# Mutating a minibinder against a bacterial DUF892 family protein

Target, a bacterial DUF892 family protein: MDLKELLRTQGGEILENALQSLNCAHLKSYSKSTQSENKKRLLNLLTLTEKCVVEKRLLPMKEYAAQIAKERFDAGFDLHEVHTAFNALEEEIWNRVTKNISAESLGEALGLISTVLGAGKEELALTYVTLASKTRTQTLNLTELFGRN

Starting minibinder, 94 residues: DDPNAFKLVVIIKNPKTKGNVILNLIAKDLEGVLEIIEELEKIVEKYGVIIYVKVYTPWGFEVNVILVPDKKERKRQVRLVAKVLKIIVEAYEN

Predicted structure:
Amino acid sequence: MDLKELLRTQGGEILENALQSLNCAHLKSYSKSTQSENKKRLLNLLTLTEKCVVEKRLLPMKEYAAQIAKERFDAGFDLHEVHTAFNALEEEIWNRVTKNISAESLGEALGLISTVLGAGKEELALTYVTLASKTRTQTLNLTELFGRN
Amino acid sequence: DDPNAFKLVVIIKNPKTKGNVILNLIAKDLEGVLEIIEELEKIVEKYGVIIYVKVYTPWGFEVNVILVPDKKERKRQVRLVAKVLKIIVEAYEN
């Protein structure tokens, strides 16, 4: 079983377990958070994760994350709370990869998942920094702060 | 530039001022990466800040960790990320 097959065949179970984790984490953060919203967001994220892994492209994940970041920032949510959904999904996929993927492929599978979901988490953070800078009249250029790698 | 070096992008969130500090760091190996993460954990404990860390491996994979003030959750996340990093390093280091 490779990573593509794992995501396609076990996607429903991944979603349900990640949703349970996310709902538990949100009990203390959102007294009225809706489970259907959490499920919809996790399903979108899982579908996009599979697409990005198969196509080995990060741009769709970065664009999605930037959009979510703007919506959540405008609604007053803390960045850590937005990251929780990404973490719940990533950890559930990591668990399934370690149990179902062969030792010879394990590093690549973990690396791909970490890179795709990490690109999303990074873009969430960068977008929040950019939006916060606009509200505080910062003079620093974000490109200069990160440098060129 | 060392092609075997790990790079780290670190974003430190100040909950009081909402200001951010961004650091670009280099480590020569995984031990160096984990030592930097340990030092960042001390900053989290001392100041109660949230630190986002992105680790760039020499082989093109990226691994992220969010260091939160809650020690139990922070230690859990660091252990998971360290395990993932070790598996990647073992797979790609000659």

The site lay mostly on the target's helices. The binder's second helix set L80, V81, V84 and I87 against a hydrophobic patch formed by target W94, L106 and L110. Its fourth strand ran past target G111, T115 and G118, while its third strand faced the more polar target residues H80, H83, K121 and E122.

All structures and outcomes here were computed, and none was tested experimentally. Each candidate was made from, and compared with, the best design so far, called the template. Residues belong to the binder unless marked as the target's.

## 1. I11→V

Our calculations indicated that I11→V disfavored complex formation. In the first strand, I11 had grazed target A125, L126 and V129, whereas the shorter valine reached only the last of these. Even light hydrophobic contact therefore seemed useful here. The template was kept.

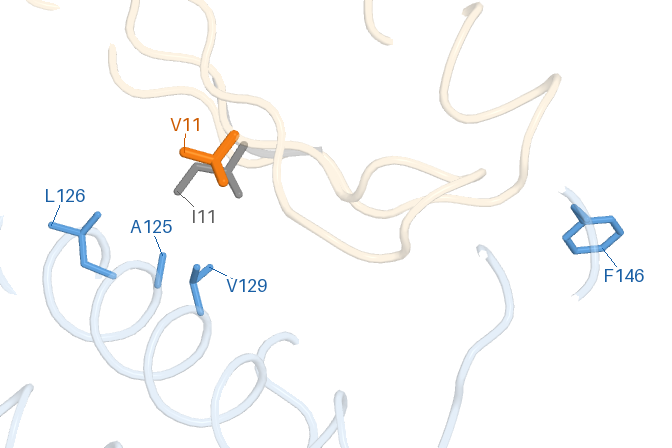
I11→V near target A125, L126 and V129, with the old side chain gray, the new one orange and target residues blue. These views use one predicted model apiece and draw its polar contacts as dashes; some don't hold up in repeat predictions, and the text doesn't count them.

## 2. K7→A + E62→P

With K7→A + E62→P, the target was predicted to be held far more weakly. K7, in the first strand, had made no lasting contact, while E62, in the fourth, had formed backbone hydrogen bonds with target T115. The candidate could not be placed reliably on the target and was dropped. Proline restricts the backbone and may have distorted the strand, but neither mutation was tried alone.

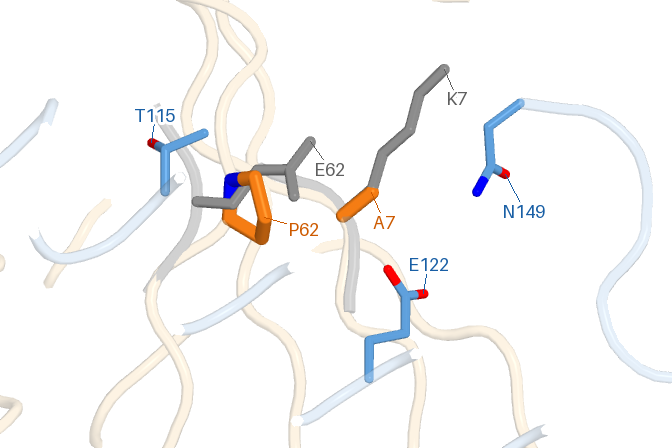
K7→A + E62→P laid onto the template's pose, with target T115, E122 and N149.

## 3. T17→G + V63→L

T17→G + V63→L greatly weakened predicted binding. The loop residue T17 had made a backbone hydrogen bond with target R136, and V63, in the fourth strand, had brushed target S114. No dependable bound arrangement emerged, so there were no new contacts to explain the loss. A looser loop or an ill-fitting leucine could have been responsible. Neither mutation was retained.

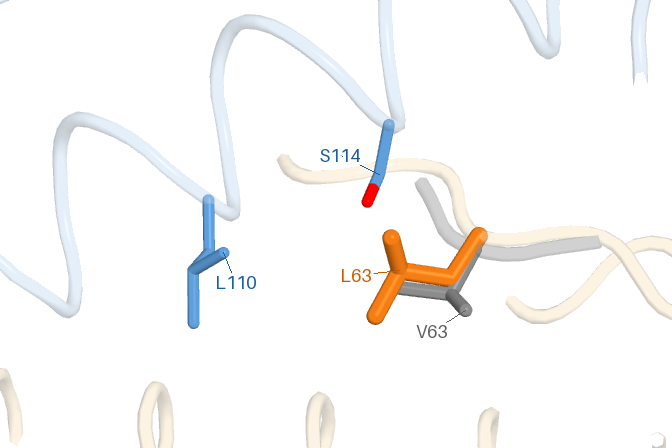
V63→L laid onto the template's pose, with target L110 and S114.

## 4. E62→L

The computed effect of E62→L on binding was strongly detrimental. Leucine removed a negative charge close to target E122, preserved the backbone hydrogen bonds with target T115, and added packing against target T115 and G118. These apparently helpful changes did not explain the result. The binder also shifted on the target, a reminder to judge the whole complex along with the local contacts. E62 stayed.

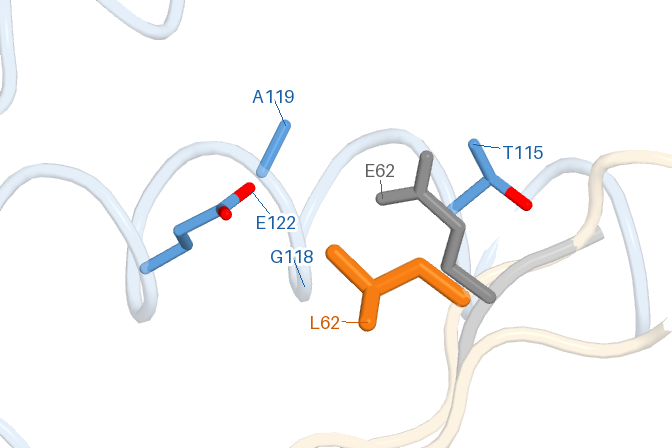
E62→L beside target T115, G118, A119 and E122.

## 5. I66→E

Under I66→E, the predicted affinity moved upward. I66, in the fourth strand, had rested against target H83. Glutamate packed against and hydrogen-bonded to both target H80 and H83, and nearby N64 gained packing with target K121. Histidine can donate a hydrogen bond to a carboxylate, which probably made glutamate the better partner for this polar patch. This candidate became the template.

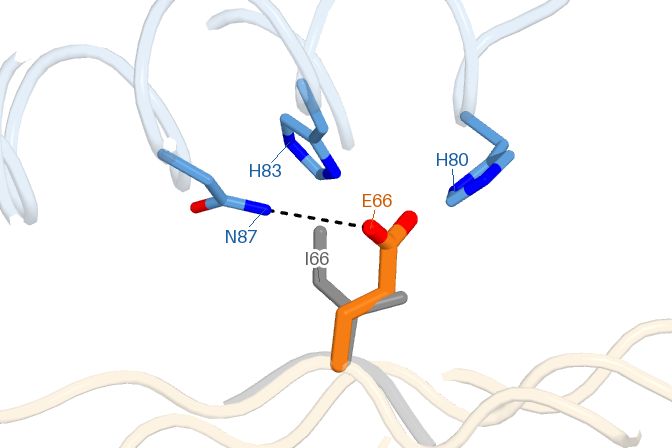
I66→E beside target H80, H83 and N87.

## 6. F61→N

Our calculations indicated that F61→N strongly disfavored complex formation. F61, in the fourth strand, had lain against target G111 and L112, and with asparagine the binder found no convincing placement. Glycine leaves a shallow spot on a helix that a flat ring can cover, and a small polar amide may have been unable to do so. The template kept F61.

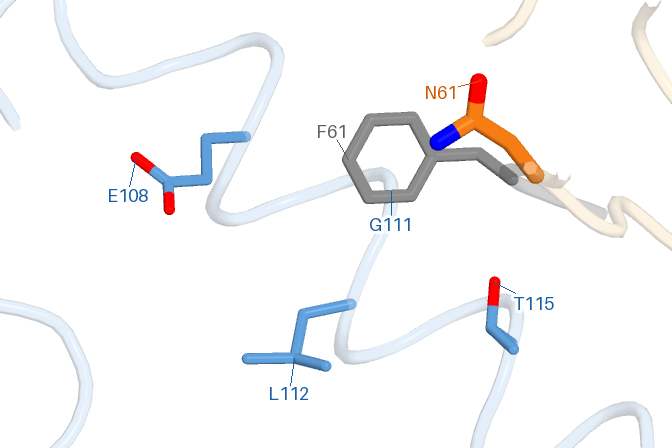
F61→N with target E108, G111, L112 and T115.

## 7. L80→R + I87→S

Had L80→R + I87→S been adopted, the expected hold on the target would have been much weaker. Both positions lay in the second helix. Arginine preserved leucine's packing against target E91 and W94 and added a salt bridge to the former, but serine only skimmed target L106 and L110, where isoleucine had packed. The binder shifted, and K83 took up contact with target W94 as V81 lost it. Reduced hydrophobic coverage may have outweighed the salt bridge, though neither mutation could be blamed individually. Both were discarded.

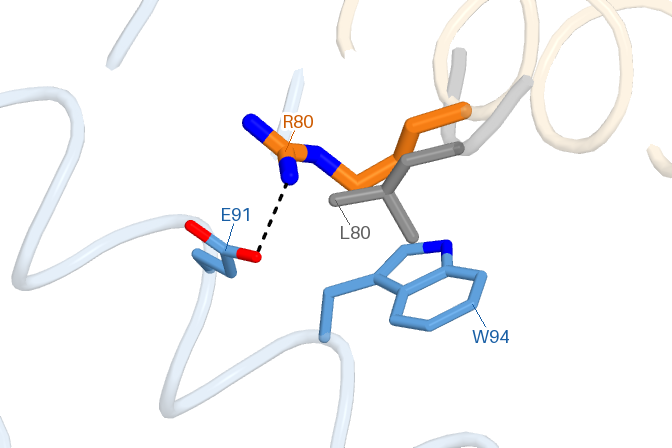
L80→R beside target E91 and W94.

## 8. L80→I

L80→I weakened modelled binding. Isoleucine still met target W94 but lost leucine's packing against target E91. The two side chains are equal in size and differ in where they branch, suggesting that shape mattered here as well as hydrophobicity. L80 was retained.

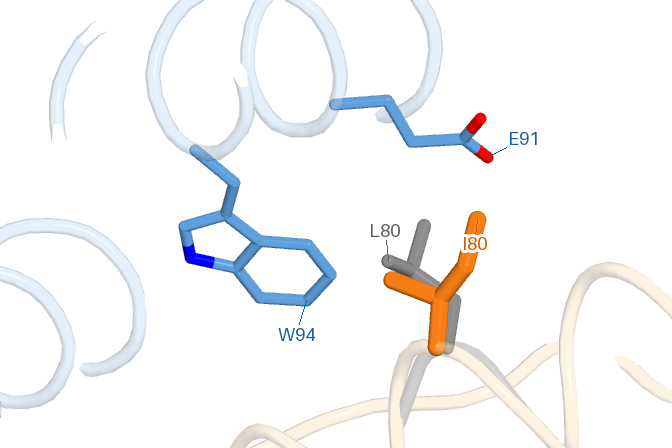
L80→I beside target E91 and W94.

## 9. K13→Y + K54→F

The predicted effect of K13→Y + K54→F on binding was strongly favorable. In the first strand, K13 had lacked a stable partner, whereas tyrosine hydrogen-bonded to target D78 and packed against target L79. In the third strand, phenylalanine gave up lysine's salt bridge with target E122 but lay against both target K121 and E122, whose carbon stems offer a surface for a ring.

The binder also moved. I11, Y52 and E62 gained packing with target L126, L79 and G118, respectively. Y52 lost its packing with target K121 and a hydrogen bond to the backbone of target E122, and E66 lost its hydrogen bond to target H83. The rings plausibly fitted better than the flexible lysines, but the credit belonged to the pair. Both entered the template.

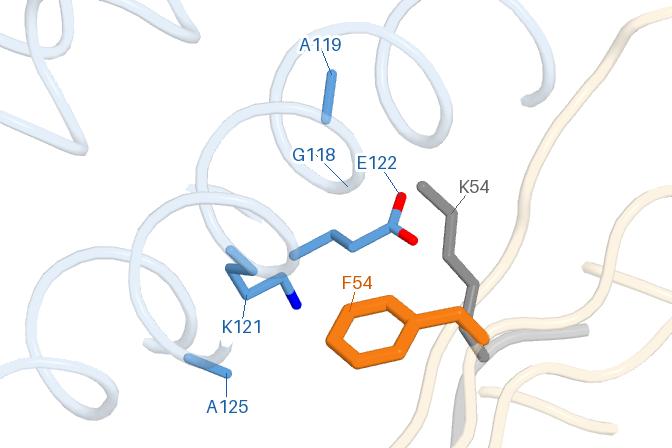
K54→F with target G118, A119, K121, E122 and A125.

## 10. I87→N

Under I87→N, the computed affinity hardly moved. Asparagine packed against target L106 and L110 as isoleucine had, although I88 lost its packing with the latter. Position 87 thus appeared to accept a polar side chain that could still reach the patch. With no clear gain, the template kept I87.

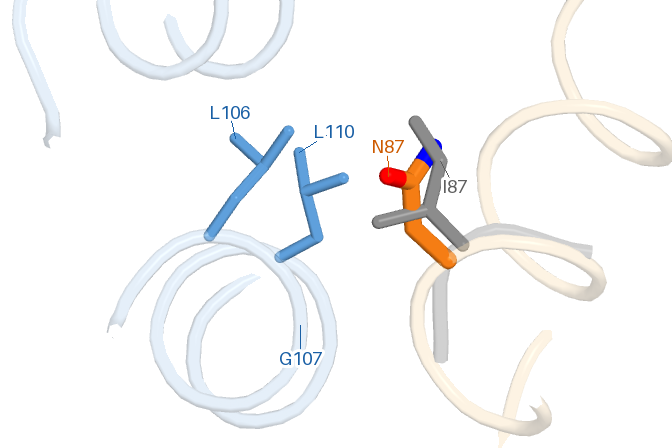
I87→N beside target L106, G107 and L110.

## 11. E62→W + V63→Q

Our calculations indicated that E62→W + V63→Q was roughly neutral toward complex formation. Tryptophan removed the charge near target E122 and extended the packing to target A119 and E122. It remained hydrogen-bonded to target T115, though no longer backbone to backbone. Glutamine turned valine's faint contact with target S114 into a hydrogen bond and reached target W94, while F54 gained packing with target A125. The added contacts brought no evident benefit, and the template stood.

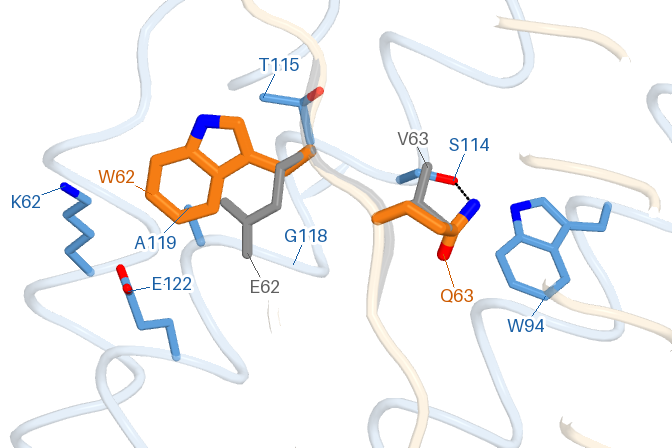
E62→W + V63→Q with target W94, S114, T115, G118, A119 and E122.

## 12. F61→H + E62→D

With F61→H + E62→D, the target was predicted to be held about as tightly as before. Histidine covered target G111 but lost phenylalanine's contact with target L112. Aspartate kept the packing against target T115 and G118 and the like charge near target E122, while losing the backbone-to-backbone bond. Set beside F61→N, this suggested that a ring at position 61 was the useful feature, although the second mutation and newer template limited the comparison. Neither mutation was carried forward.

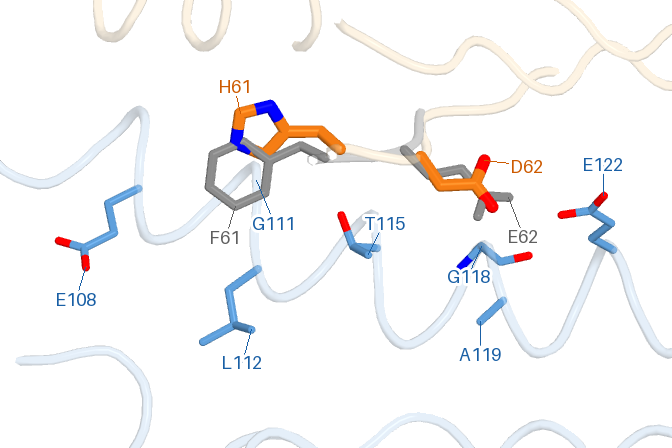
F61→H + E62→D with target G111, L112, T115, G118 and E122.

## 13. E62→D + V63→I

E62→D + V63→I had little effect on predicted binding. This time aspartate preserved the backbone bonding with target T115, added a backbone hydrogen bond with target S114, and no longer packed against target G118 or lay close to target E122. Isoleucine reached further than valine, packing against target W94 and S114. However, I11 and I88 lost packing with target L126 and L110, respectively, so gains and losses may have cancelled. The template was unchanged.

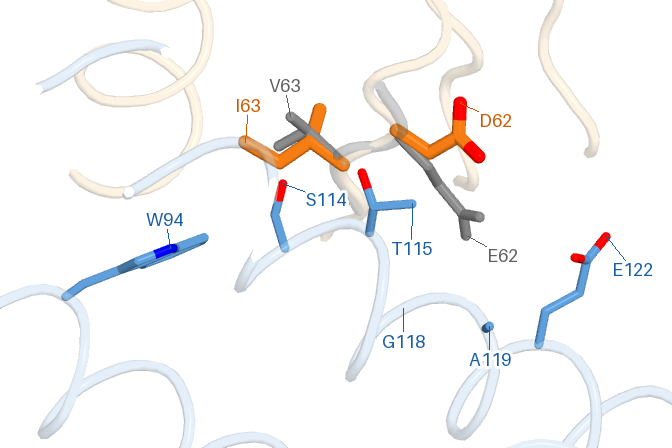
E62→D + V63→I with target W94, S114, T115, G118 and E122.

## 14. N20→S + N64→S

The modelled effect of N20→S + N64→S on binding was favorable. In the second strand, S20 maintained asparagine's contact with target V129. In the fourth, S64 kept the hydrogen bond to target K121 but no longer packed against it. Elsewhere, Y13 gained packing with target V129, and V63 with target S114. Smaller side chains may have let their neighbours settle closer, although the separate contributions were unknown. This candidate became the template.

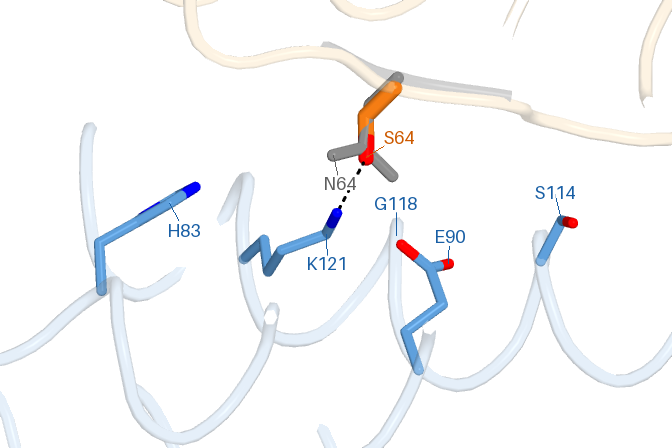
N64→S with target H83, E90, S114, G118 and K121.

## 15. K86→R

Under K86→R, the predicted affinity stayed about level. Neither lysine nor arginine made persistent contact with the target from this position in the second helix, and the positive charge was conserved, which probably explained the indifference. K86 was kept.

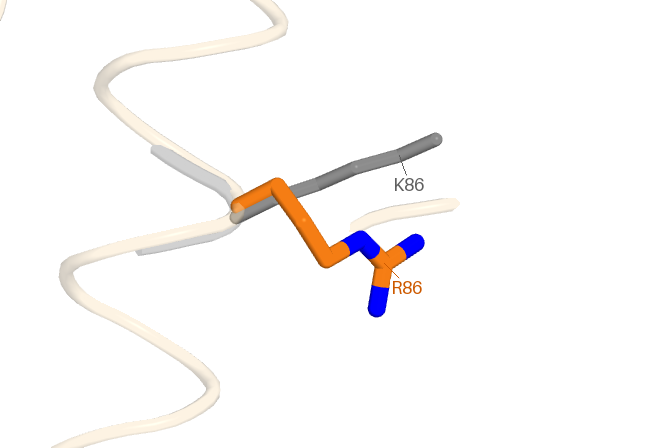
K86→R, with no target residue close enough to be drawn.

## The resulting design

The best design was candidate 14, which carried K13→Y + N20→S + K54→F + N64→S + I66→E and was predicted to bind far better than the start.

Final sequence: DDPNAFKLVVIIYNPKTKGSVILNLIAKDLEGVLEIIEELEKIVEKYGVIIYVFVYTPWGFEVSVELVPDKKERKRQVRLVAKVLKIIVEAYEN

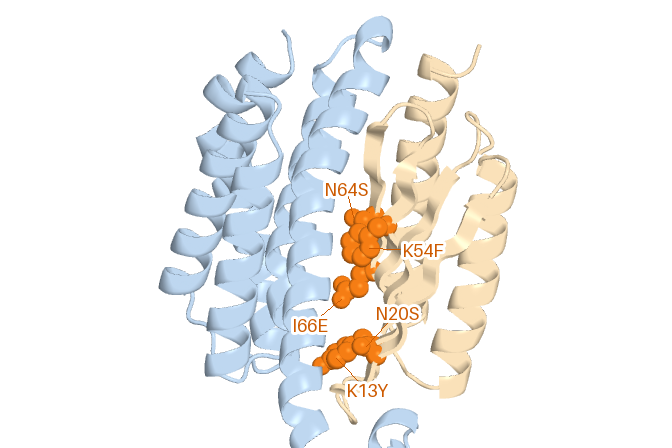
The whole final complex, with the target pale blue, the binder pale orange and the side chains that differ from the start as orange spheres.

## What this target wants from a binder

The predictions favored a largely hydrophobic helix face, with L80, V81, V84, I87 and I88 covering target W94, L106 and L110, and R76 pairing with target E91 at the edge. Leucine was preferred to isoleucine at position 80, whereas position 87 tolerated asparagine.

On the strands, they favored a ring at position 61 over target G111, isoleucine over valine at position 11, and the aromatic pair Y13 and F54 against target L79, K121 and E122. Glutamate at position 66 suited the target's histidines, and in the final design it hydrogen-bonded to target H80 and N87. Small serines at positions 20 and 64 helped as a pair.

The predictions argued against asparagine at position 61 and leucine at position 62, and against the combinations K7→A + E62→P, T17→G + V63→L and L80→R + I87→S. Position 62 followed no simple rule, since aspartate and tryptophan were tolerated alongside other mutations, but nothing tried there surpassed glutamate. An added salt bridge or a relieved repulsion was no guarantee of improvement, and the predictions appeared to favor side chains that fitted together across the whole interface.